Q: The target is a SnoaL-like domain-containing protein from Pseudonocardia: MFEALAGALAAREWDTAAELYAEDVQVTNRFDPDGPVTKTGRAAVRDFFVGLGSKLDSLTIERPTLYPGSDPEYLTAEFDFAAIAGGGAAKFTLPAVFILRVRDGLIIESRDYIGPRQS

The starting nanobody, numbered sequentially along its chain, is: QVQLQESGGGLVQAGGSLRLSCAASGSIESDKDPGWYRQAPGKQRELVAAIDEDESQNYANSVKGRFTISRDNAANTVYLQMNSLKPEDTAVYYCNVFDFGSLWRLDDYWGQGTQVTVSS

A model of the two together, with the target as the first chain:
Amino acid sequence: MFEALAGALAAREWDTAAELYAEDVQVTNRFDPDGPVTKTGRAAVRDFFVGLGSKLDSLTIERPTLYPGSDPEYLTAEFDFAAIAGGGAAKFTLPAVFILRVRDGLIIESRDYIGPRQS
Amino acid sequence: QVQLQESGGGLVQAGGSLRLSCAASGSIESDKDPGWYRQAPGKQRELVAAIDEDESQNYANSVKGRFTISRDNAANTVYLQMNSLKPEDTAVYYCNVFDFGSLWRLDDYWGQGTQVTVSS
Repeated sequence: MFEALAGALAAREWDTAAELYAEDVQVTNRFDPDGPVTKTGRAAVRDFFVGLGSKLDSLTIERPTLYPGSDPEYLTAEFDFAAIAGGGAAKFTLPAVFILRVRDGLIIESRDYIGPRQS
Repeated sequence: QVQLQESGGGLVQAGGSLRLSCAASGSIESDKDPGWYRQAPGKQRELVAAIDEDESQNYANSVKGRFTISRDNAANTVYLQMNSLKPEDTAVYYCNVFDFGSLWRLDDYWGQGTQVTVSS
């Protein structure tokens, strides 16, 4: 599951990435500057990934560590996003934690904690 | 949002030097990566030089050793020192700032450009 997401993002296959999410998925960005923001539905997730692709040359997930929850539907992933933008001019790393709820092989909820770039 | 204004372009003889400036209307410190790009007539816009978050500098191979990017964060200004200029450096030079404050809110800002013409 998580490896498939990482692979799709690295390959810039936004439809493939979105298909890992349930049609009625809830994805919350916990660290949005205006407070937590939730996206609902696979189409919204796809549009978000397409938007990232329009601004980034590359987005990869590095050094993931997976923590299964006591509830078997829950999985926590800790990793770094590595991003390149501006035709290679800008390279940055963002620490991240995703708290995922998975059912029937699909992500039905994701709580995303994406930190600021390392200073 | 940040507004960018380039200056310092002009006509110069081959072997000469120019210093471009890019004044920003707001802070260009943390979370903002400034850069210079150029576009010659009939060509694609290409990266010239950039500064990343840890002050590391990246240059196109065609300008390494001749061009130097720097910034003065107190003045909200980015510079491009261009030495040993060649006719093939003739282009419109654009200042760019990438704002990486949040992956959810990526933005980039561009100036209007300044012409650099290098005569043989």

A: Every structure and binding outcome here is a prediction from a modeled interface, not a measurement.

Q: The starting parent has no reliable pose, so its contacts are unknown. Do the binder's CDR3 mutations F98->Y, F100->W, L103->M and L106->Y make the predicted association less stable?

A: Yes, it becomes less stable. The variant also lacks a reliable pose, so no contacts explain why.

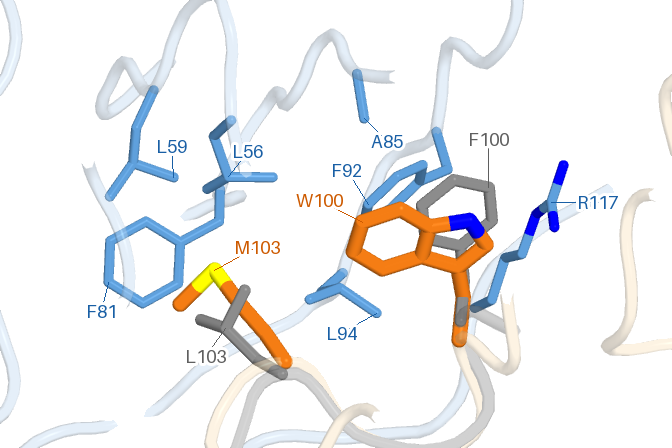
Binder L103->M and F100->W near target F81, F92 and L94, with old side chains gray, new ones orange and target residues blue. These views use one predicted model apiece and draw its polar contacts as dashes; the text goes by what most predictions agree on, which may be fewer bonds.

Q: True or false: with F98->Q, L103->Y, W104->I and D107->R in the same loop, predicted binding is less tight than the parent's.

A: True, it is less tight. The placement remains too uncertain to suggest a cause.

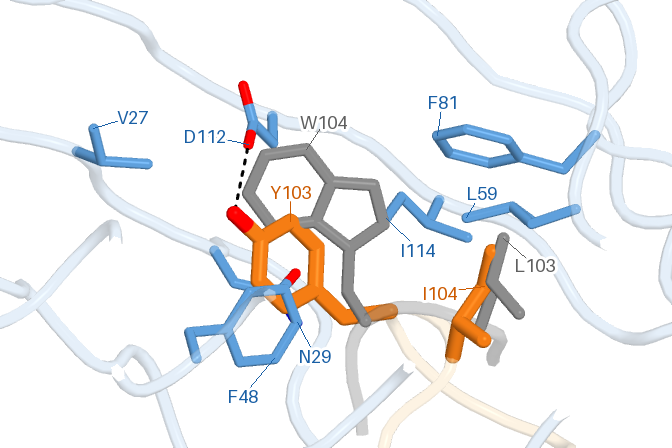
W104->I and L103->Y near target F48, F81 and I114, with the parent overlaid on the variant's pose.

Q: Might S102->T, L106->H and D107->S, also in CDR3, be expected to bind more poorly?

A: Yes, poorer binding is expected, again without a dependable pose. The starting design remains the parent.

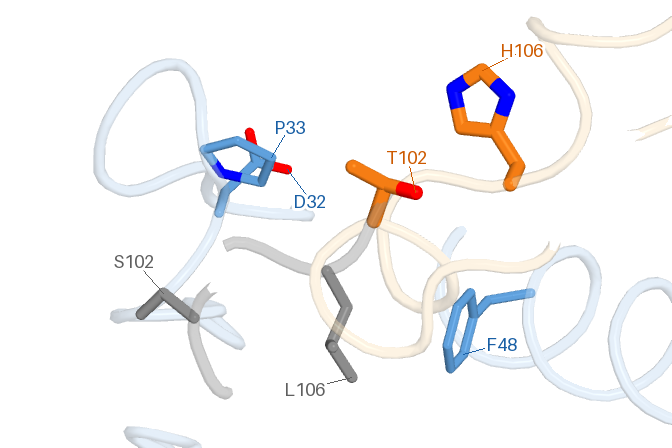
L106->H and S102->T near target D32, P33 and F48, with the parent overlaid on the variant's pose.

Q: Do D52->S and E53->N in CDR2, with F98->V and F100->I in CDR3, destabilize the modeled association?

A: No, it becomes more stable, and this variant is the new parent. A credible pose appears: V98 rests on target A90, I100 meets target F92 and R117, and S52 and N53 graze R117. Smaller, branched hydrophobic side chains may fit here better than rings, though no mutation is isolated.

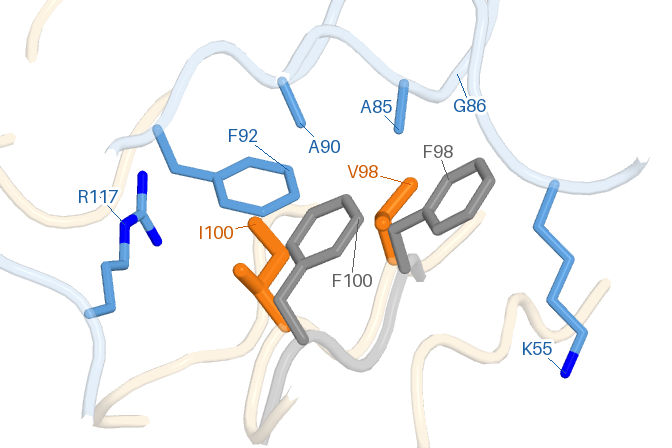
F100->I and F98->V near target A90, F92 and R117.

Q: Binder N58 brushes target G88 and A89, while R105 lies against target P33 and forms a salt bridge with D34. True or false: N58->R with R105->K is predicted to bind less tightly.

A: False; predicted binding is roughly equal, so the parent stays. R58 hydrogen-bonds to the backbone of target G88 and A89, and K105 keeps the salt bridge but loses P33. Gains and losses may cancel.

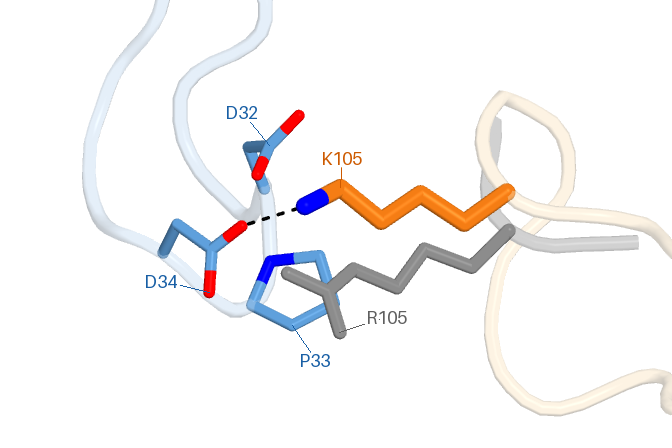
R105->K near target D32, P33 and D34.

Q: Binder D31 grazes target R117, and D108 has no steady partner. L103 sits among target L52, L59, F81, L94 and I114, while W104 touches N29, F48 and I114. Might D31->N, L103->F, W104->A and D108->I be expected to bind more poorly?

A: No; this variant should bind better and becomes the parent. F103 additionally reaches target L56 and F92, A104 keeps only F48, I108 meets K55, and N31 still grazes R117. Trimming the tryptophan may help the loop settle into this hydrophobic pocket, but the credit is shared.

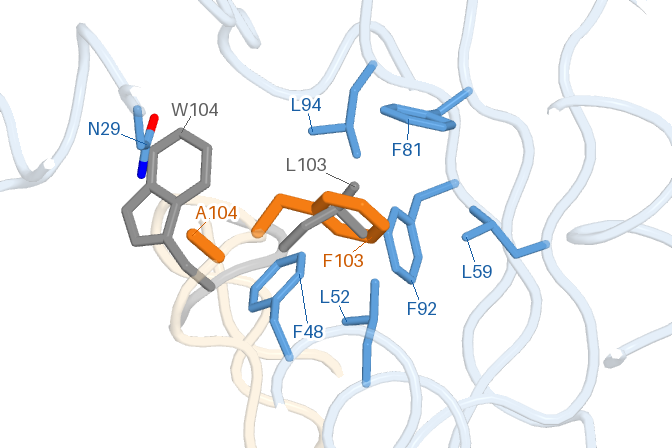
L103->F and W104->A near target F48, L52, F81 and F92.

Q: Binder E29 and P34, in CDR1, lack steady contacts. F103 occupies the pocket, and L106 touches target K55, L56 and F92, with a backbone hydrogen bond to K55. Do E29->S, P34->S, F103->L and L106->V make the predicted association less stable?

A: No, it becomes more stable, and all four carry forward. L103 retains target L52, F81, L94 and I114, and V106 keeps L56. S34 skims target A89, while S29 stays free. Binder N96 gains a hydrogen bond to the target's G86 backbone, and I108 rests on G86. Several contacts disappear, so better seating may matter more than broader coverage.

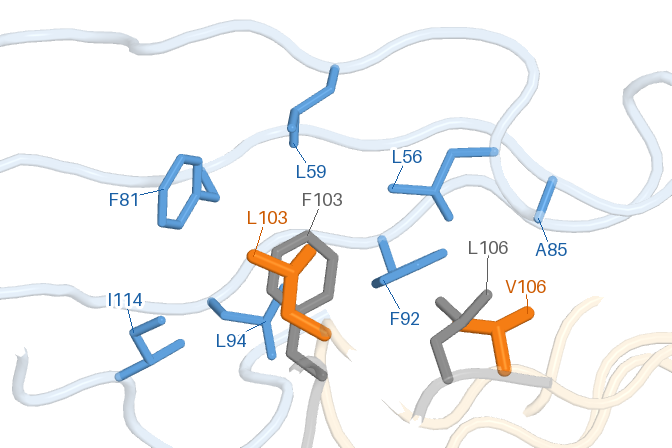
F103->L and L106->V near target L56, F81 and L94.

Q: Binder V98 touches target A85 and A90, I100 touches F92, and L103 lies in the pocket. True or false: V98->T, I100->F and L103->T loosen predicted binding.

A: True, by a large margin, and no reliable pose survives. Threonine's hydroxyl probably suits these nonpolar surfaces poorly, and the ring at 100 may crowd its neighbors.

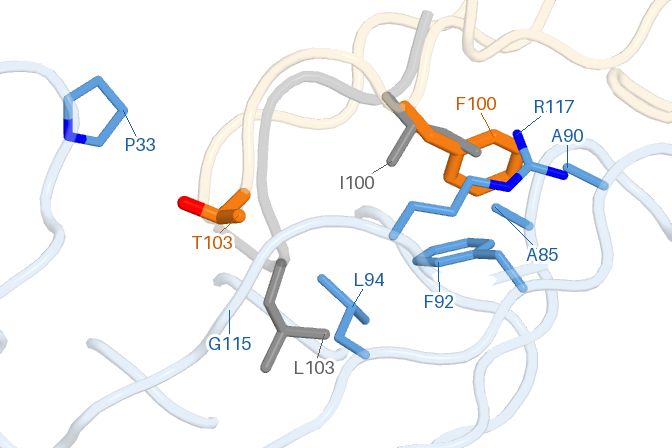
L103->T and I100->F near target F92, L94 and R117, with the variant overlaid on the parent's pose.

Q: Binder D33 touches target A90 and pairs with R117. L103 is in the pocket, A104 meets target F48, and R105 engages P33 and D34. Might D33->W, L103->I, A104->M and R105->H be expected to bind more poorly?

A: Yes, far poorer binding is expected, and the pose becomes uncertain. Removing the charged partners from two salt bridges is a plausible cause, though the pocket mutations could contribute.

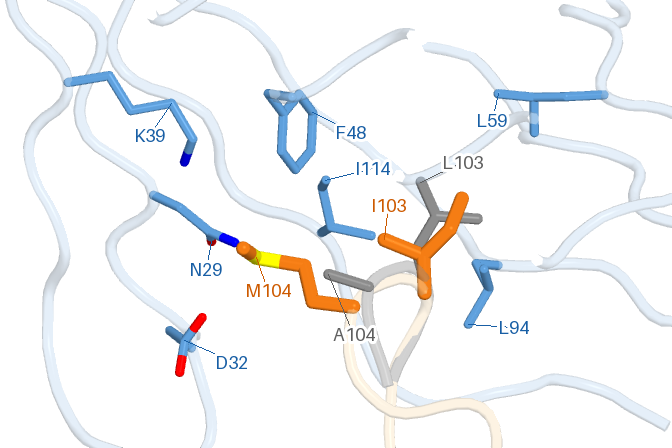
L103->I and A104->M near target F48, L94 and I114.

Q: Binder K32 has no steady partner, N53 hydrogen-bonds to target R117, V98 touches A85 and A90, and I108 rests on G86. Do K32->M, N53->F, V98->L and I108->P destabilize the modeled association?

A: Yes, greatly. F53 lies against target R117 and S119 without the hydrogen bond, L98 trades A90 for G86, and M32 and P108 lack steady contacts. Binder framework residues Y37 and L47 lose contacts with target G87 to A89, suggesting that the longer leucine or the proline disturbs the fit against that loop.

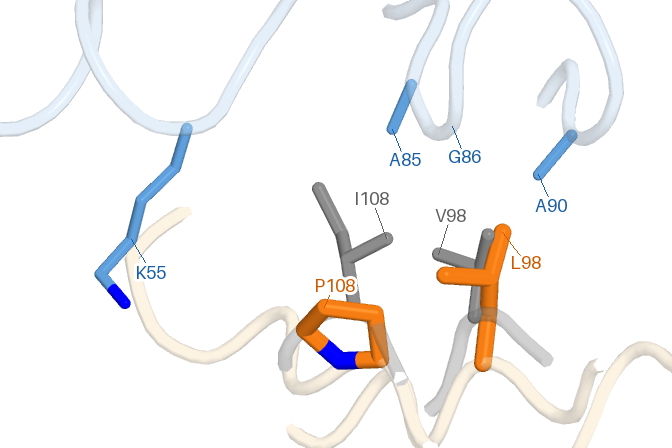
V98->L and I108->P near target A85, G86 and A90.

Q: Binder I100 touches target F92, R105 engages P33 and D34, V106 meets L56, and I108 meets G86. True or false: I100->V, R105->G, V106->I and I108->E are predicted to bind less tightly.

A: True, predicted binding is weaker. V100 adds target R117, I106 adds A85 and F92, and E108 hydrogen-bonds to the G86 backbone. But G105 loses both partners, and the missing salt bridge may outweigh those gains.

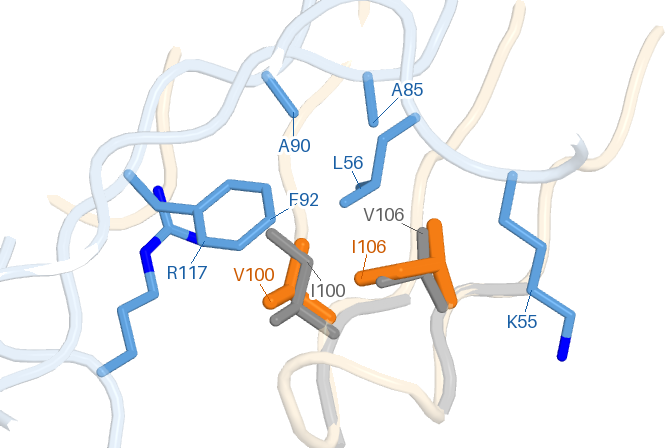
V106->I and I100->V near target L56, A85 and F92.

Q: Binder N53 hydrogen-bonds to target R117, S102 grazes P33 and L94, L103 occupies the pocket, and A104 touches F48. Might N53->G, S102->Y, L103->R and A104->L be expected to bind more poorly?

A: Yes, poorer binding is expected. G53 loses target R117, and Y102 rests on P33 and P116. L104 takes over much of the pocket, while R103 pairs with target D32 but approaches the like-charged K39. That repulsion and the lost hydrogen bond may both cost stability.

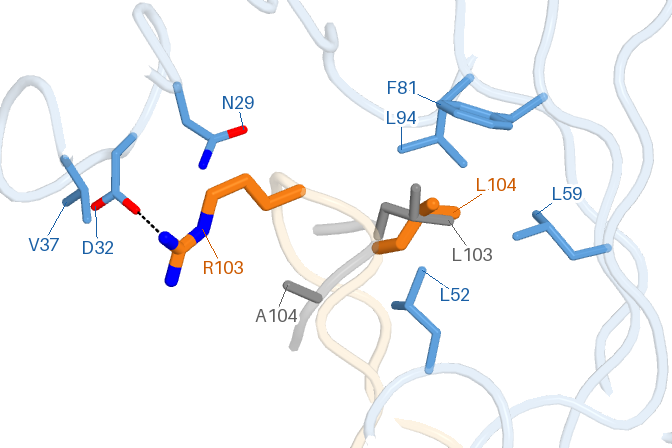
L103->R and A104->L near target D32, L52, F81 and L94.

Q: Binder D54, E55 and S56, in CDR2, have no steady contacts. Do D54->R, E55->G and S56->R make the predicted association less stable?

A: No, it becomes more stable, making this the parent. R54 just reaches target Q118, R56 brushes K91 and S119, and G55 stays free. Such light contacts explain little, but a more positive loop may suit this acidic target overall.

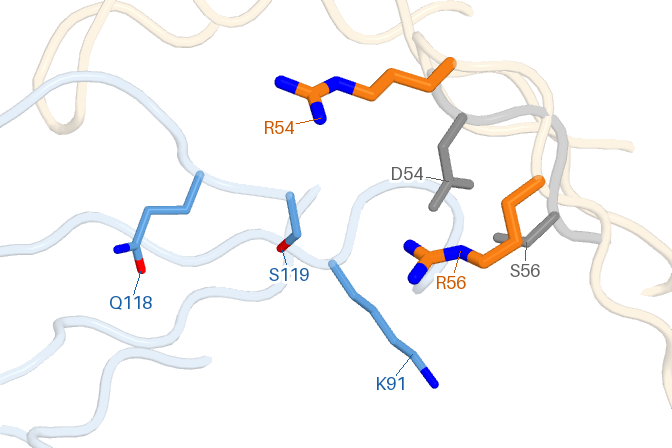
D54->R and S56->R near target K91, Q118 and S119.

Q: Neither binder N58 nor G101 steadily touches the target. True or false: N58->S with G101->R loosens predicted binding.

A: False; the variant is predicted to bind more tightly and replaces the parent. Neither new residue makes a steady contact, so contacts don't explain the gain.

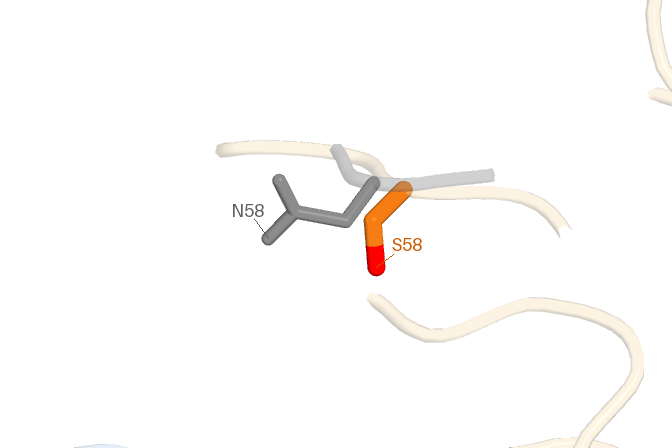
N58->S, with no target residue close enough to draw.

Q: Binder D33 and N53 engage target R117, D33 and V98 touch A90, and I100 meets F92. Might D33->Y, N53->Q, V98->T and I100->W be expected to bind more poorly?

A: Yes, much poorer binding is expected, with no trustworthy pose. Likely contributors are the lost charge opposite target R117, a hydroxyl beside A90 and a bulky ring at binder position 100.

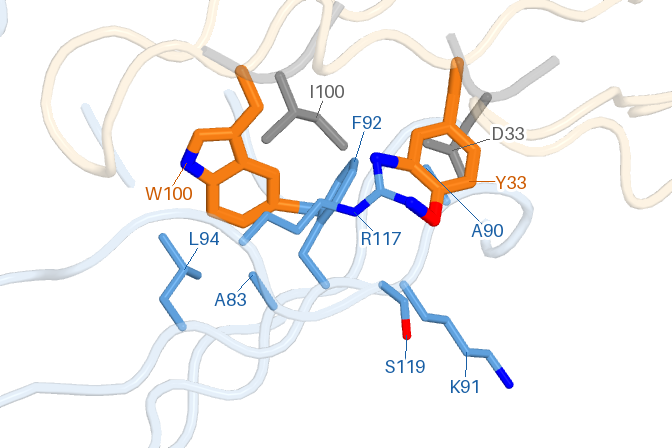
D33->Y and I100->W near target A90, F92 and R117.

Q: Binder V98 rests on target A90, and L103 on L52, F81, L94 and I114. Do V98->L and L103->F destabilize the modeled association?

A: Yes, sharply. F103 adds target F48 and L59, while L98 again leaves A90 for A85 and G86. F103 appeared in an earlier improvement, whereas both L98 variants fare badly, so leucine is the likelier cause, though it is never tried alone.

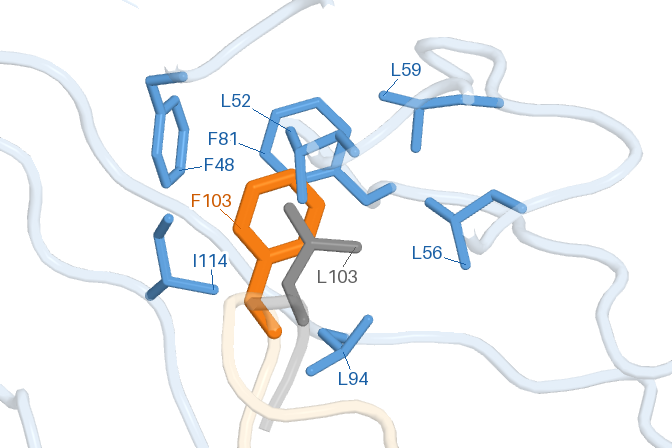
L103->F near target F48, L52, L59 and F81.

Q: Binder N96 hydrogen-bonds to the target's G86 backbone, I100 touches F92, and V106 skims K55, L56, A85 and F92. True or false: N96->Y, I100->L and V106->N are predicted to bind less tightly.

A: True, far less tightly, and the pose shifts. Y96 only grazes target G86, L100 adds K55, and N106 hydrogen-bonds to the backbone of F48 and L52. Binder Y37 loses its hold on target G86 and G87, perhaps because the large Y96 displaces that loop.

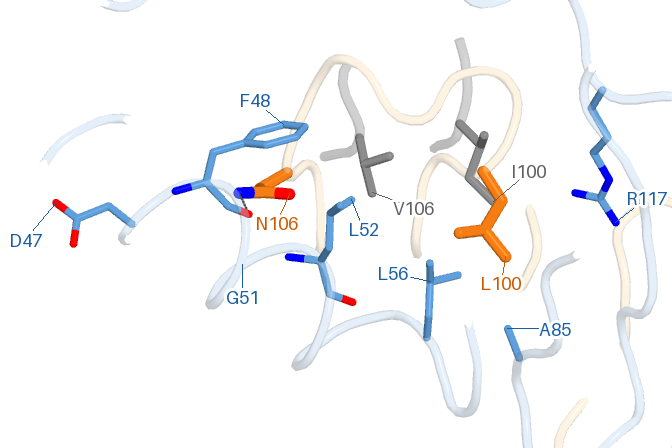
V106->N and I100->L near target F48, G51 and L52, with the parent overlaid on the variant's pose.

Q: Binder G35 lightly touches target A89, and R54 now hydrogen-bonds to the Q118 backbone. Might G35->R and R54->A be expected to bind more poorly?

A: Yes, far poorer binding is expected. R35 hydrogen-bonds to the target's A89 backbone, and A54 rests on S119 instead of bonding to Q118. The pose shifts, separating binder D33 from target A90 and Y37 from G86 and G87. Arginine may be too large for the space glycine leaves.

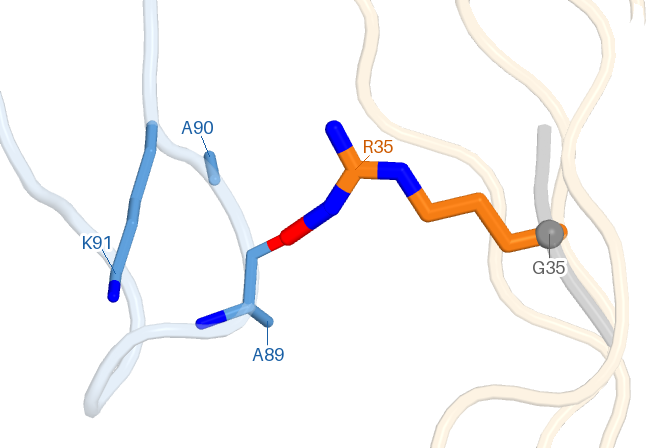
G35->R near target A89, A90 and K91, with the parent overlaid on the variant's pose.

Q: Which design is best overall?

A: The variant that adds N58->S and G101->R, which has a confidently modeled interface and far better predicted binding than the start: QVQLQESGGGLVQAGGSLRLSCAASGSISSNKDSGWYRQAPGKQRELVAAISNRGRQSYANSVKGRFTISRDNAANTVYLQMNSLKPEDTAVYYCNVVDIRSLARVDIYWGQGTQVTVSS

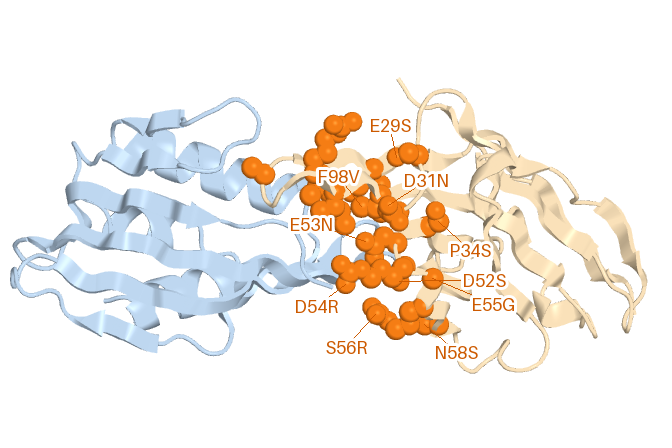
The final complex, with the target pale blue, the binder pale orange and side chains that differ from the start as orange spheres.

Q: What does this target want from a binder?

A: The predictions favor a hydrophobic residue, here binder L103, in the pocket of target L52, F81, L94 and I114, with a small A104 against F48. They favor compact, branched V98 and I100 against target A90 and F92.

The target's G86 to A89 loop offers backbone hydrogen bonds to binder Y37 and N96, with L47, A50 and I108 packed alongside. Charged and polar partners complete the interface: binder D33 and N53 for target R117, R105 for target D32 and D34, and R54 for the Q118 backbone.

The predictions disfavor losing those salt bridges, bulk at binder positions 35 and 96, leucine or threonine at 98, rings at 100 and polar side chains at 103. Because the mutations come in groups, these preferences remain inferences.